Designing a minibinder for a Halomarina HTH domain-containing protein

How can a small helical protein grip a surface that mixes greasy side chains, acidic groups and exposed backbone? This site on an HTH domain-containing protein from an unclassified Halomarina presents all three, across strands, helices and loops. A binder must cover nonpolar surface while finding partners for the polar groups it takes away from water.

The target sequence: MTDSAHSETVELYVRSLTASERQVRLDETLDRLARLEAAGELDDVTVHVWGEGVCLSGPAAETPVGRDIRGTVDEFREWAASSDVDLVGFERREARSMLTDECHENLRLPALALAHRTDGDLAFVAPCADGDGCRSVGDHLDSLEGAGEDPEHSSTTAKVSIRAD

The starting binder, 86 residues long: SEEYIFFMLEQIINAVNFVAEKLGKKKGGKLSKEYLEELFEESGGDLEKLKKVVKEYFEEVVKEMKKSGKKFDLSKYEKNLKELEN

Structures and binding changes alike come from a computational model of each variant's interface, not from measurement. Each step is compared with the parent, the best design so far. Target residues are always marked as such, and all others belong to the binder.

1. Proline in place of Lys76, in helix 4, is predicted to stabilize the complex. Lysine hydrogen-bonds to target His48 and lies against target Val65, Asp68 and Ile69; proline keeps only the Val65 and Asp68 contacts. Nearby, Lys71 gains a salt bridge to target Asp44 and a backbone hydrogen bond to target Val47. The rigid ring may help position the preceding loop. This variant becomes the parent.

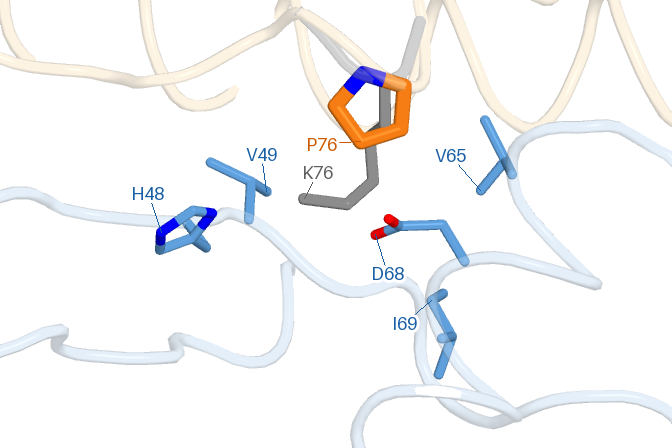
Proline (orange) in place of Lys76 (gray), with target His48, Val65, Asp68 and Ile69 (blue). Here and below, any dashes link polar atoms that lie close in one sampled model; the text counts only contacts that most of the models share.

2. Methionine in place of Phe72, with tryptophan in place of Tyr77, is predicted to destabilize the complex severely. In the loop, methionine only grazes target Val47, which phenylalanine covers. Tryptophan keeps tyrosine's hydrogen bond to the backbone of target Val49 and reaches target Gly51, but Tyr4 and Phe7 lose contacts in helix 1. The bulkier ring may shift the binder, though either substitution could be responsible. The parent stays.

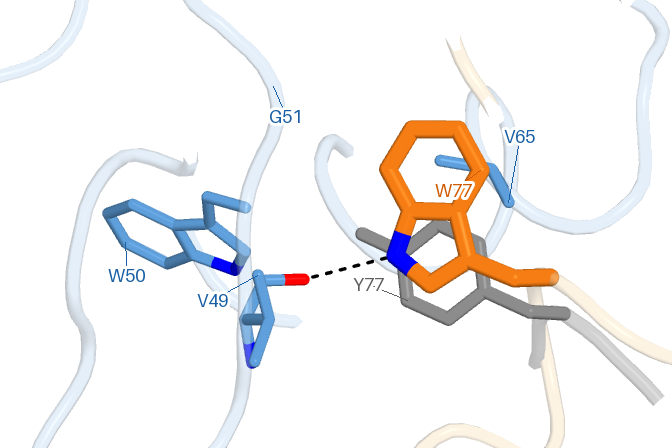
Tryptophan in place of Tyr77, with target Val49, Gly51 and Val65.

3. Leucine in place of Phe6, in helix 1, is predicted to be neutral. The aromatic ring rests on target Leu99 and Thr100, whereas leucine merely brushes Leu99. This loop contact apparently contributes little, and the parent is kept.

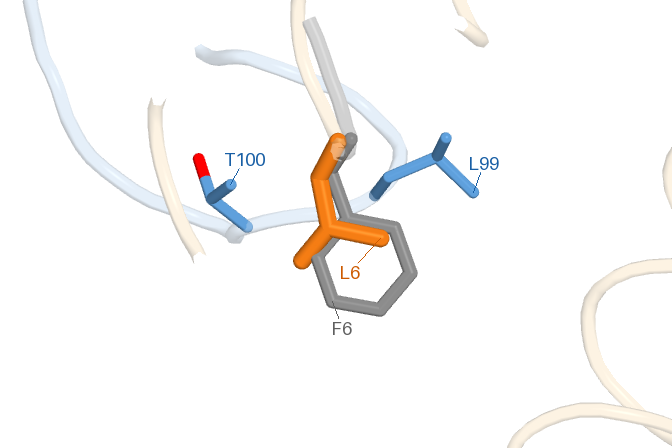
Leucine in place of Phe6, with target Leu99 and Thr100.

4. With asparagine in place of Gln11 and leucine in place of Phe18, both in helix 1, the predicted effect is negligible. The shorter amide loses glutamine's hydrogen bond to target Thr63 and its packing against target Val65. Leucine holds target Val14 and Val49 but releases Ser16 and Leu26. New contacts, from Asn14 to target Leu17 and Phe72 to target Val49, may compensate. Neither substitution is retained.

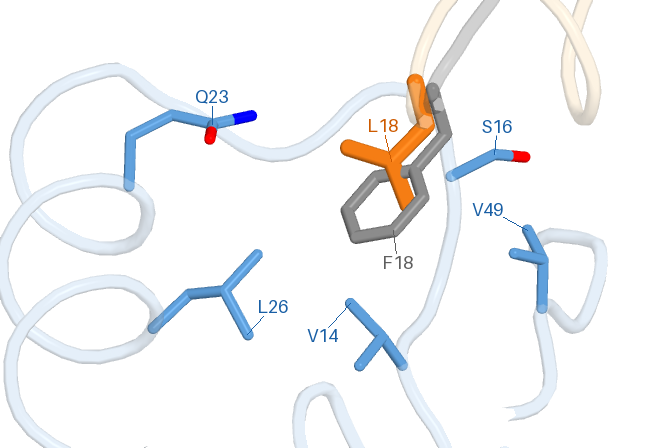
Leucine in place of Phe18, with target Val14, Ser16, Leu26 and Val49.

5. Arginine in place of Gln11, together with proline in place of Lys22, has a strongly negative predicted effect. Arginine leaves target Thr63 and Val65 to hydrogen-bond with the backbone of target Gly53. Proline gives up all of lysine's contacts, with target Gln23, Leu26 and Asp27. Lacking a backbone NH, it may also distort helix 1, but the two effects cannot be separated. The parent is unchanged.

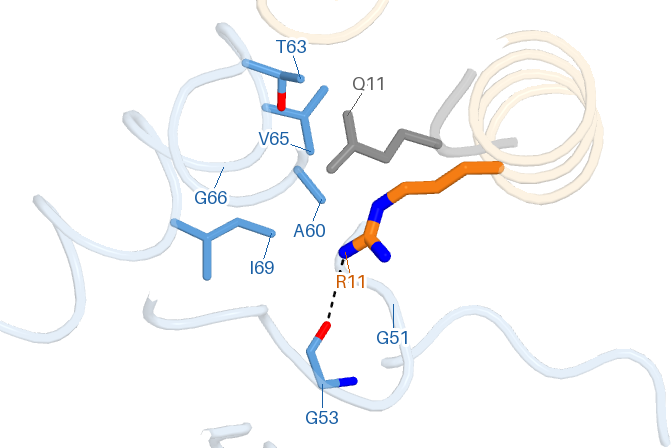
Arginine in place of Gln11, with target Gly53, Thr63 and Val65.

6. Glutamate in place of Asn14 and valine in place of Phe18 are together predicted to be beneficial. Asparagine hardly meets target Ser16, while glutamate settles against target Gly51. Valine retains the ring's contacts with target Ser16 and Val49, dropping Val14 and Leu26. Gln11 adds a hydrogen bond to the backbone of target Ala60, and Glu21 reaches target Leu17, although Lys71 loses its salt bridges. A smaller residue at 18 may let helix 1 seat better. Both substitutions carry forward.

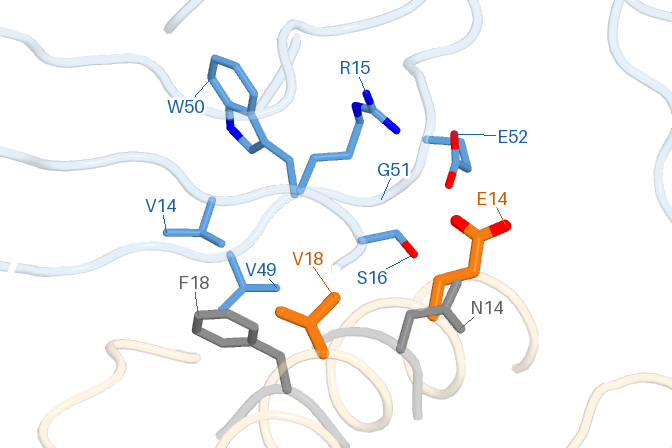
Valine in place of Phe18 and glutamate in place of Asn14, with target Val14, Ser16, Val49 and Gly51.

7. Lysine in place of Glu21, with isoleucine in place of Leu74, is predicted to be highly deleterious. In helix 1, lysine preserves glutamate's contact with target Leu17 and adds a hydrogen bond to its backbone. In the loop, isoleucine largely withdraws from target Val49, which leucine touches. Branching so near the backbone may suit this loop poorly, but the pair leaves the cause open. The parent stands.

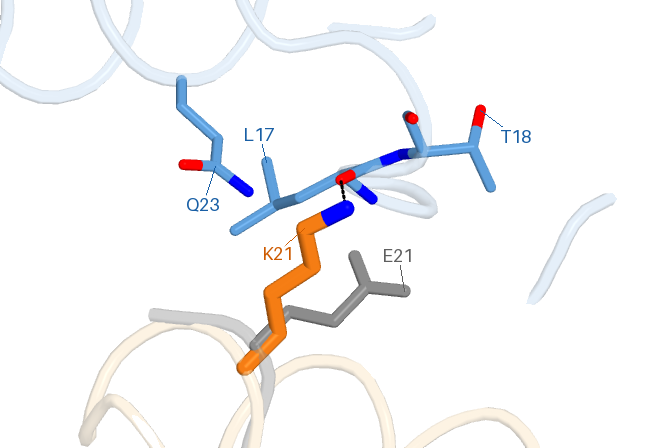
Lysine in place of Glu21, with target Leu17 and Gln23.

8. For aspartate in place of Glu10 and proline in place of Ala15, the predicted effect is negative. The shorter acid no longer reaches target Leu99, while proline touches target Val49 as alanine does. Glu14 and Glu21 lose their contacts, as might happen if proline bends the middle of helix 1. The recovery of some polar contacts by Lys22 and Lys71 does not appear to make up for this, and both substitutions are dropped.

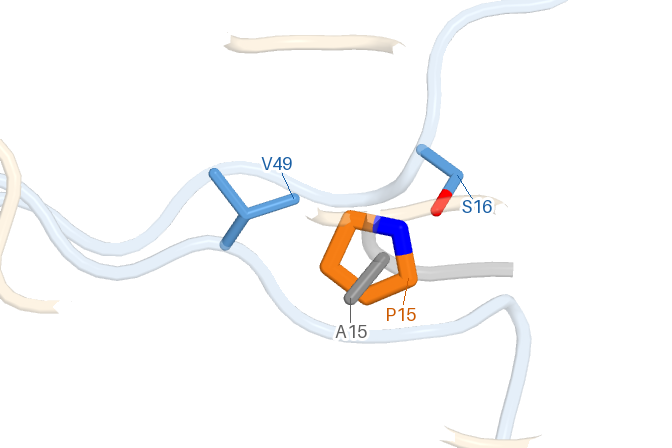
Proline in place of Ala15, with target Ser16 and Val49.

9. Leucine in place of Glu83, in helix 4, is predicted to destabilize the complex. Both side chains lie against target Pro64, so the greasier one finds no new partner. Far away, Glu21 leaves target Leu17 and Tyr4 meets target Glu62. These contacts offer no clear explanation. Glutamate stays.

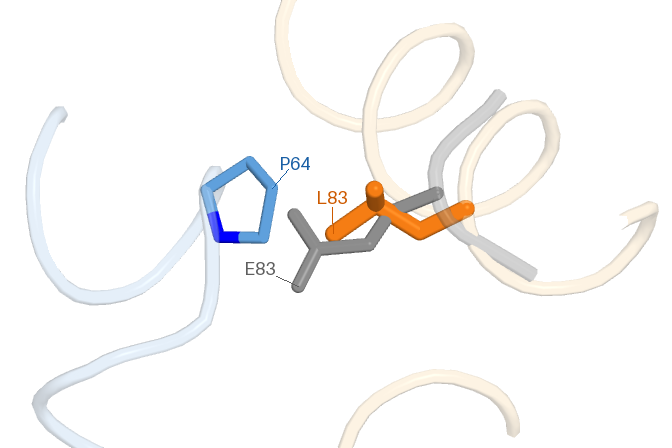
Leucine in place of Glu83, with target Pro64.

10. Asparagine in place of Gln11, now on its own, is predicted to destabilize the complex greatly. Glutamine hydrogen-bonds to target Thr63 and the backbone of target Ala60, and rests on target Val65. Asparagine, one methylene shorter, only skims Val65, and Phe7, Glu14 and Glu21 also lose contacts. Its tolerance in step 4 may reflect the leucine at 18, or a parent that lacked the Ala60 bond. The present parent seems to depend on glutamine's reach, and is retained.

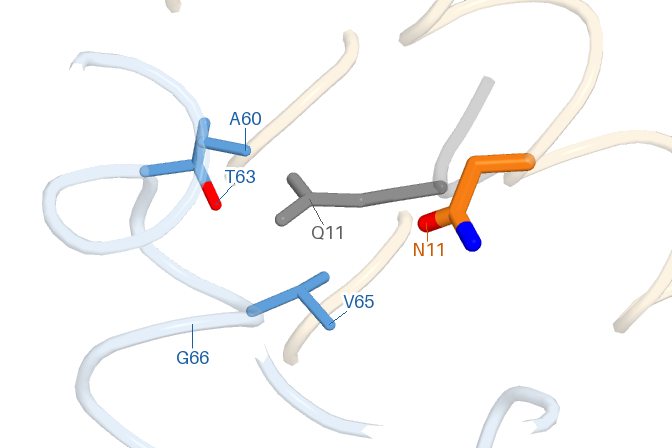
Asparagine in place of Gln11, with target Ala60, Thr63 and Val65.

11. Aspartate in place of Lys22 and glutamate in place of Asp73 are predicted to be neutral as a pair. Position 22 trades a salt bridge with target Asp27 for a like-charge encounter, which suggests that the bridge is worth little. The loop glutamate keeps aspartate's contacts with target Thr46 and His48, and its backbone hydrogen bond to target Val47, which needs no particular side chain. The parent remains.

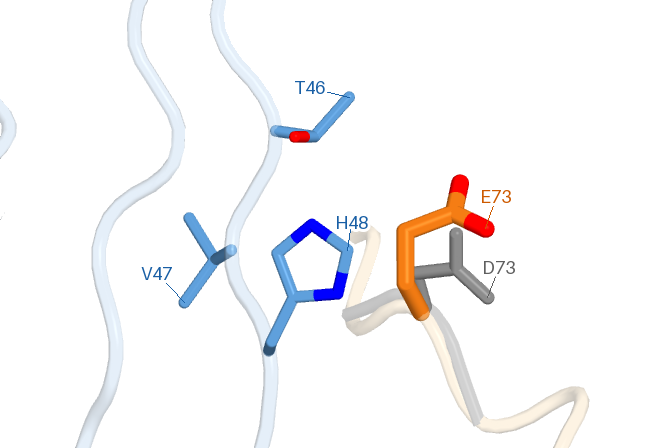
Glutamate in place of Asp73, with target Thr46, Val47 and His48.

12. With isoleucine in place of Lys22 and isoleucine in place of Lys70, the predicted effect is positive. Ile22 exchanges the salt bridge to target Asp27 for nonpolar contact with target Val14 and Leu26. Lys70 has no lasting partner, whereas Ile70 leans from the loop onto target Val47. Val18 gains target Val14 and Arg15, and Val19 meets target Val49 as Ala15 and Leu74 leave it. Burying more hydrophobic surface plausibly explains the gain, though neither isoleucine is tested alone. Both enter the parent.

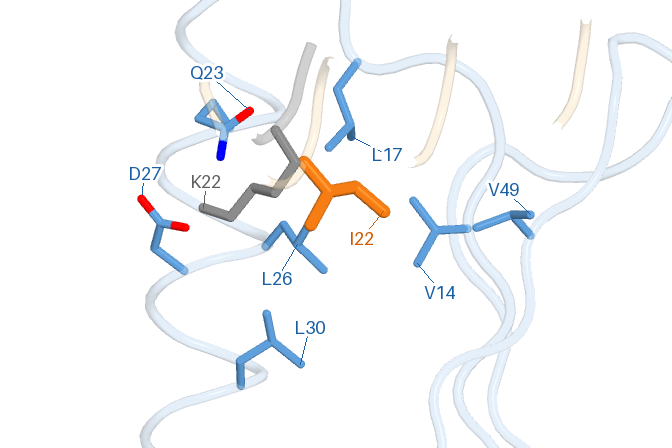
Isoleucine in place of Lys22, with target Val14, Leu26 and Asp27.

13. Lysine in place of Glu21, with histidine in place of Lys71, is predicted to leave stability about the same. Either residue at 21 hydrogen-bonds to the backbone of target Leu17. Histidine replaces the salt bridges to target Glu37 and Asp44 with a hydrogen bond to Asp44, keeping the backbone link to target Val47. The tolerance of Lys21 points toward Ile74 as the problem in step 7, although the parents differ. Neither substitution is adopted.

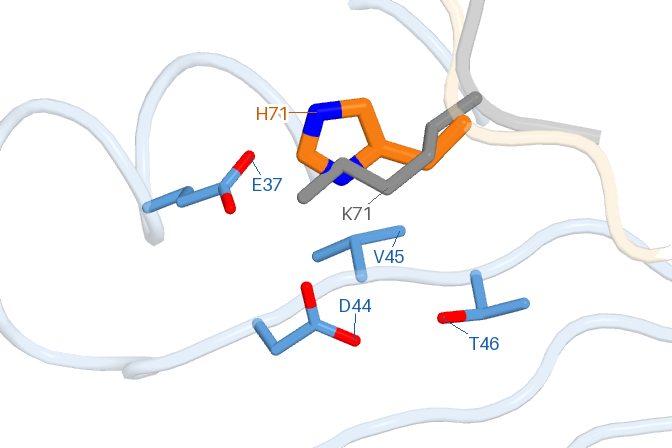
Histidine in place of Lys71, with target Glu37 and Asp44.

14. Glutamine in place of Glu14 has essentially no predicted effect. Glutamate sits against target Gly51, while the amide only brushes target Gly51 and Glu52, and Lys71 loses its bridge to target Glu37. Neither the charge at 14 nor that bridge appears essential. The parent keeps glutamate.

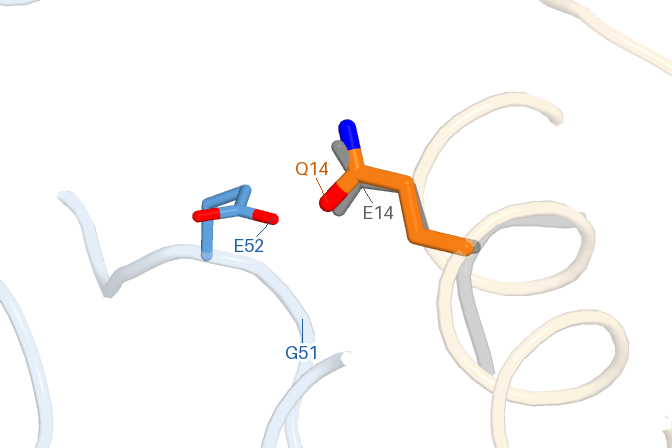
Glutamine in place of Glu14, with target Gly51 and Glu52.

15. Glutamate in place of Phe7 and aspartate in place of Glu14 are predicted to be neutral together. Glu7 loses the ring's contact with target Pro59, keeps target Ala60 and hydrogen-bonds to target Ser97. Asp14 mostly falls short of target Gly51. Glu3 picks up target Pro59 and Thr100, perhaps offsetting these losses. The parent is unchanged.

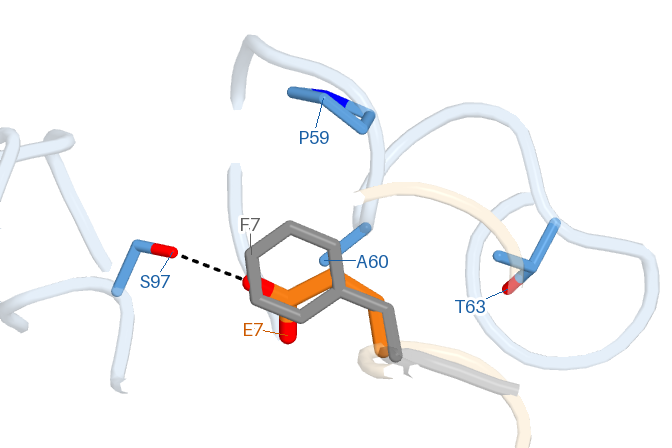
Glutamate in place of Phe7, with target Pro59, Ala60 and Ser97.

16. Alanine in place of Phe7 is predicted to be neutral. The methyl group still touches target Ala60, and Glu3 again takes over contact with target Pro59. The large ring therefore seems dispensable, but with no predicted gain the parent stays.

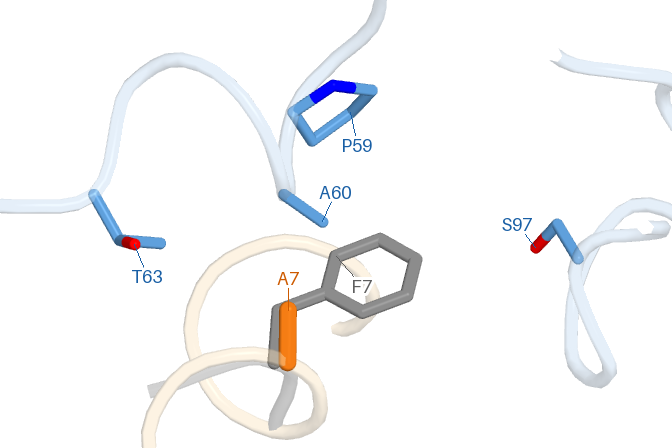
Alanine in place of Phe7, with target Pro59 and Ala60.

The best design is the parent from step 12, carrying Glu14, Val18, Ile22, Ile70 and Pro76. Its interface is modelled with confidence, and it is predicted to form a far more stable complex than the starting binder.

The final sequence: SEEYIFFMLEQIIEAVNVVAEILGKKKGGKLSKEYLEELFEESGGDLEKLKKVVKEYFEEVVKEMKKSGIKFDLSPYEKNLKELEN

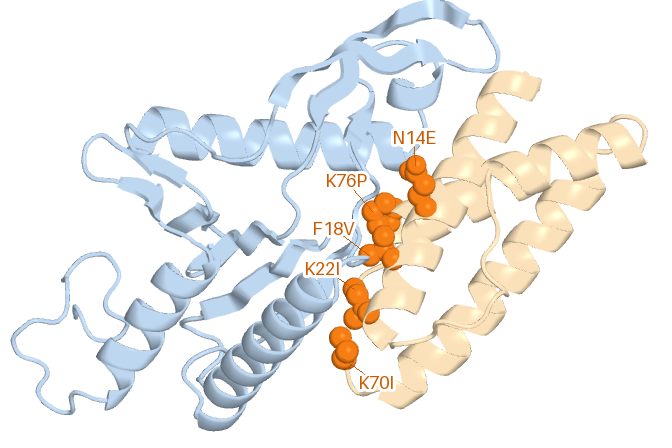
The final complex, with the target pale blue, the binder pale orange and side chains that differ from the start as orange spheres.

For this target, the predictions favor compact hydrophobic side chains at binder positions 18, 22 and 70, covering target Val14, Leu26, Val47 and Val49, although each arrives as part of a pair. They favor glutamine at 11, long enough to hydrogen-bond with target Ala60 and Thr63, and proline at 76, against target Val65. The loop at 71 to 73 pairs with the backbone of target Val47, with Phe72 and Tyr77 supplying aromatic packing alongside.

Positions 6, 7, 14 and 73 appear more forgiving, and the salt bridges from 22 and 71 seem to matter little. The predictions argue against shortening Gln11 in this design or putting leucine at 83. With less certainty, because the evidence comes from pairs, they also disfavor proline within helix 1, arginine at 11, isoleucine at 74, and methionine at 72 combined with tryptophan at 77.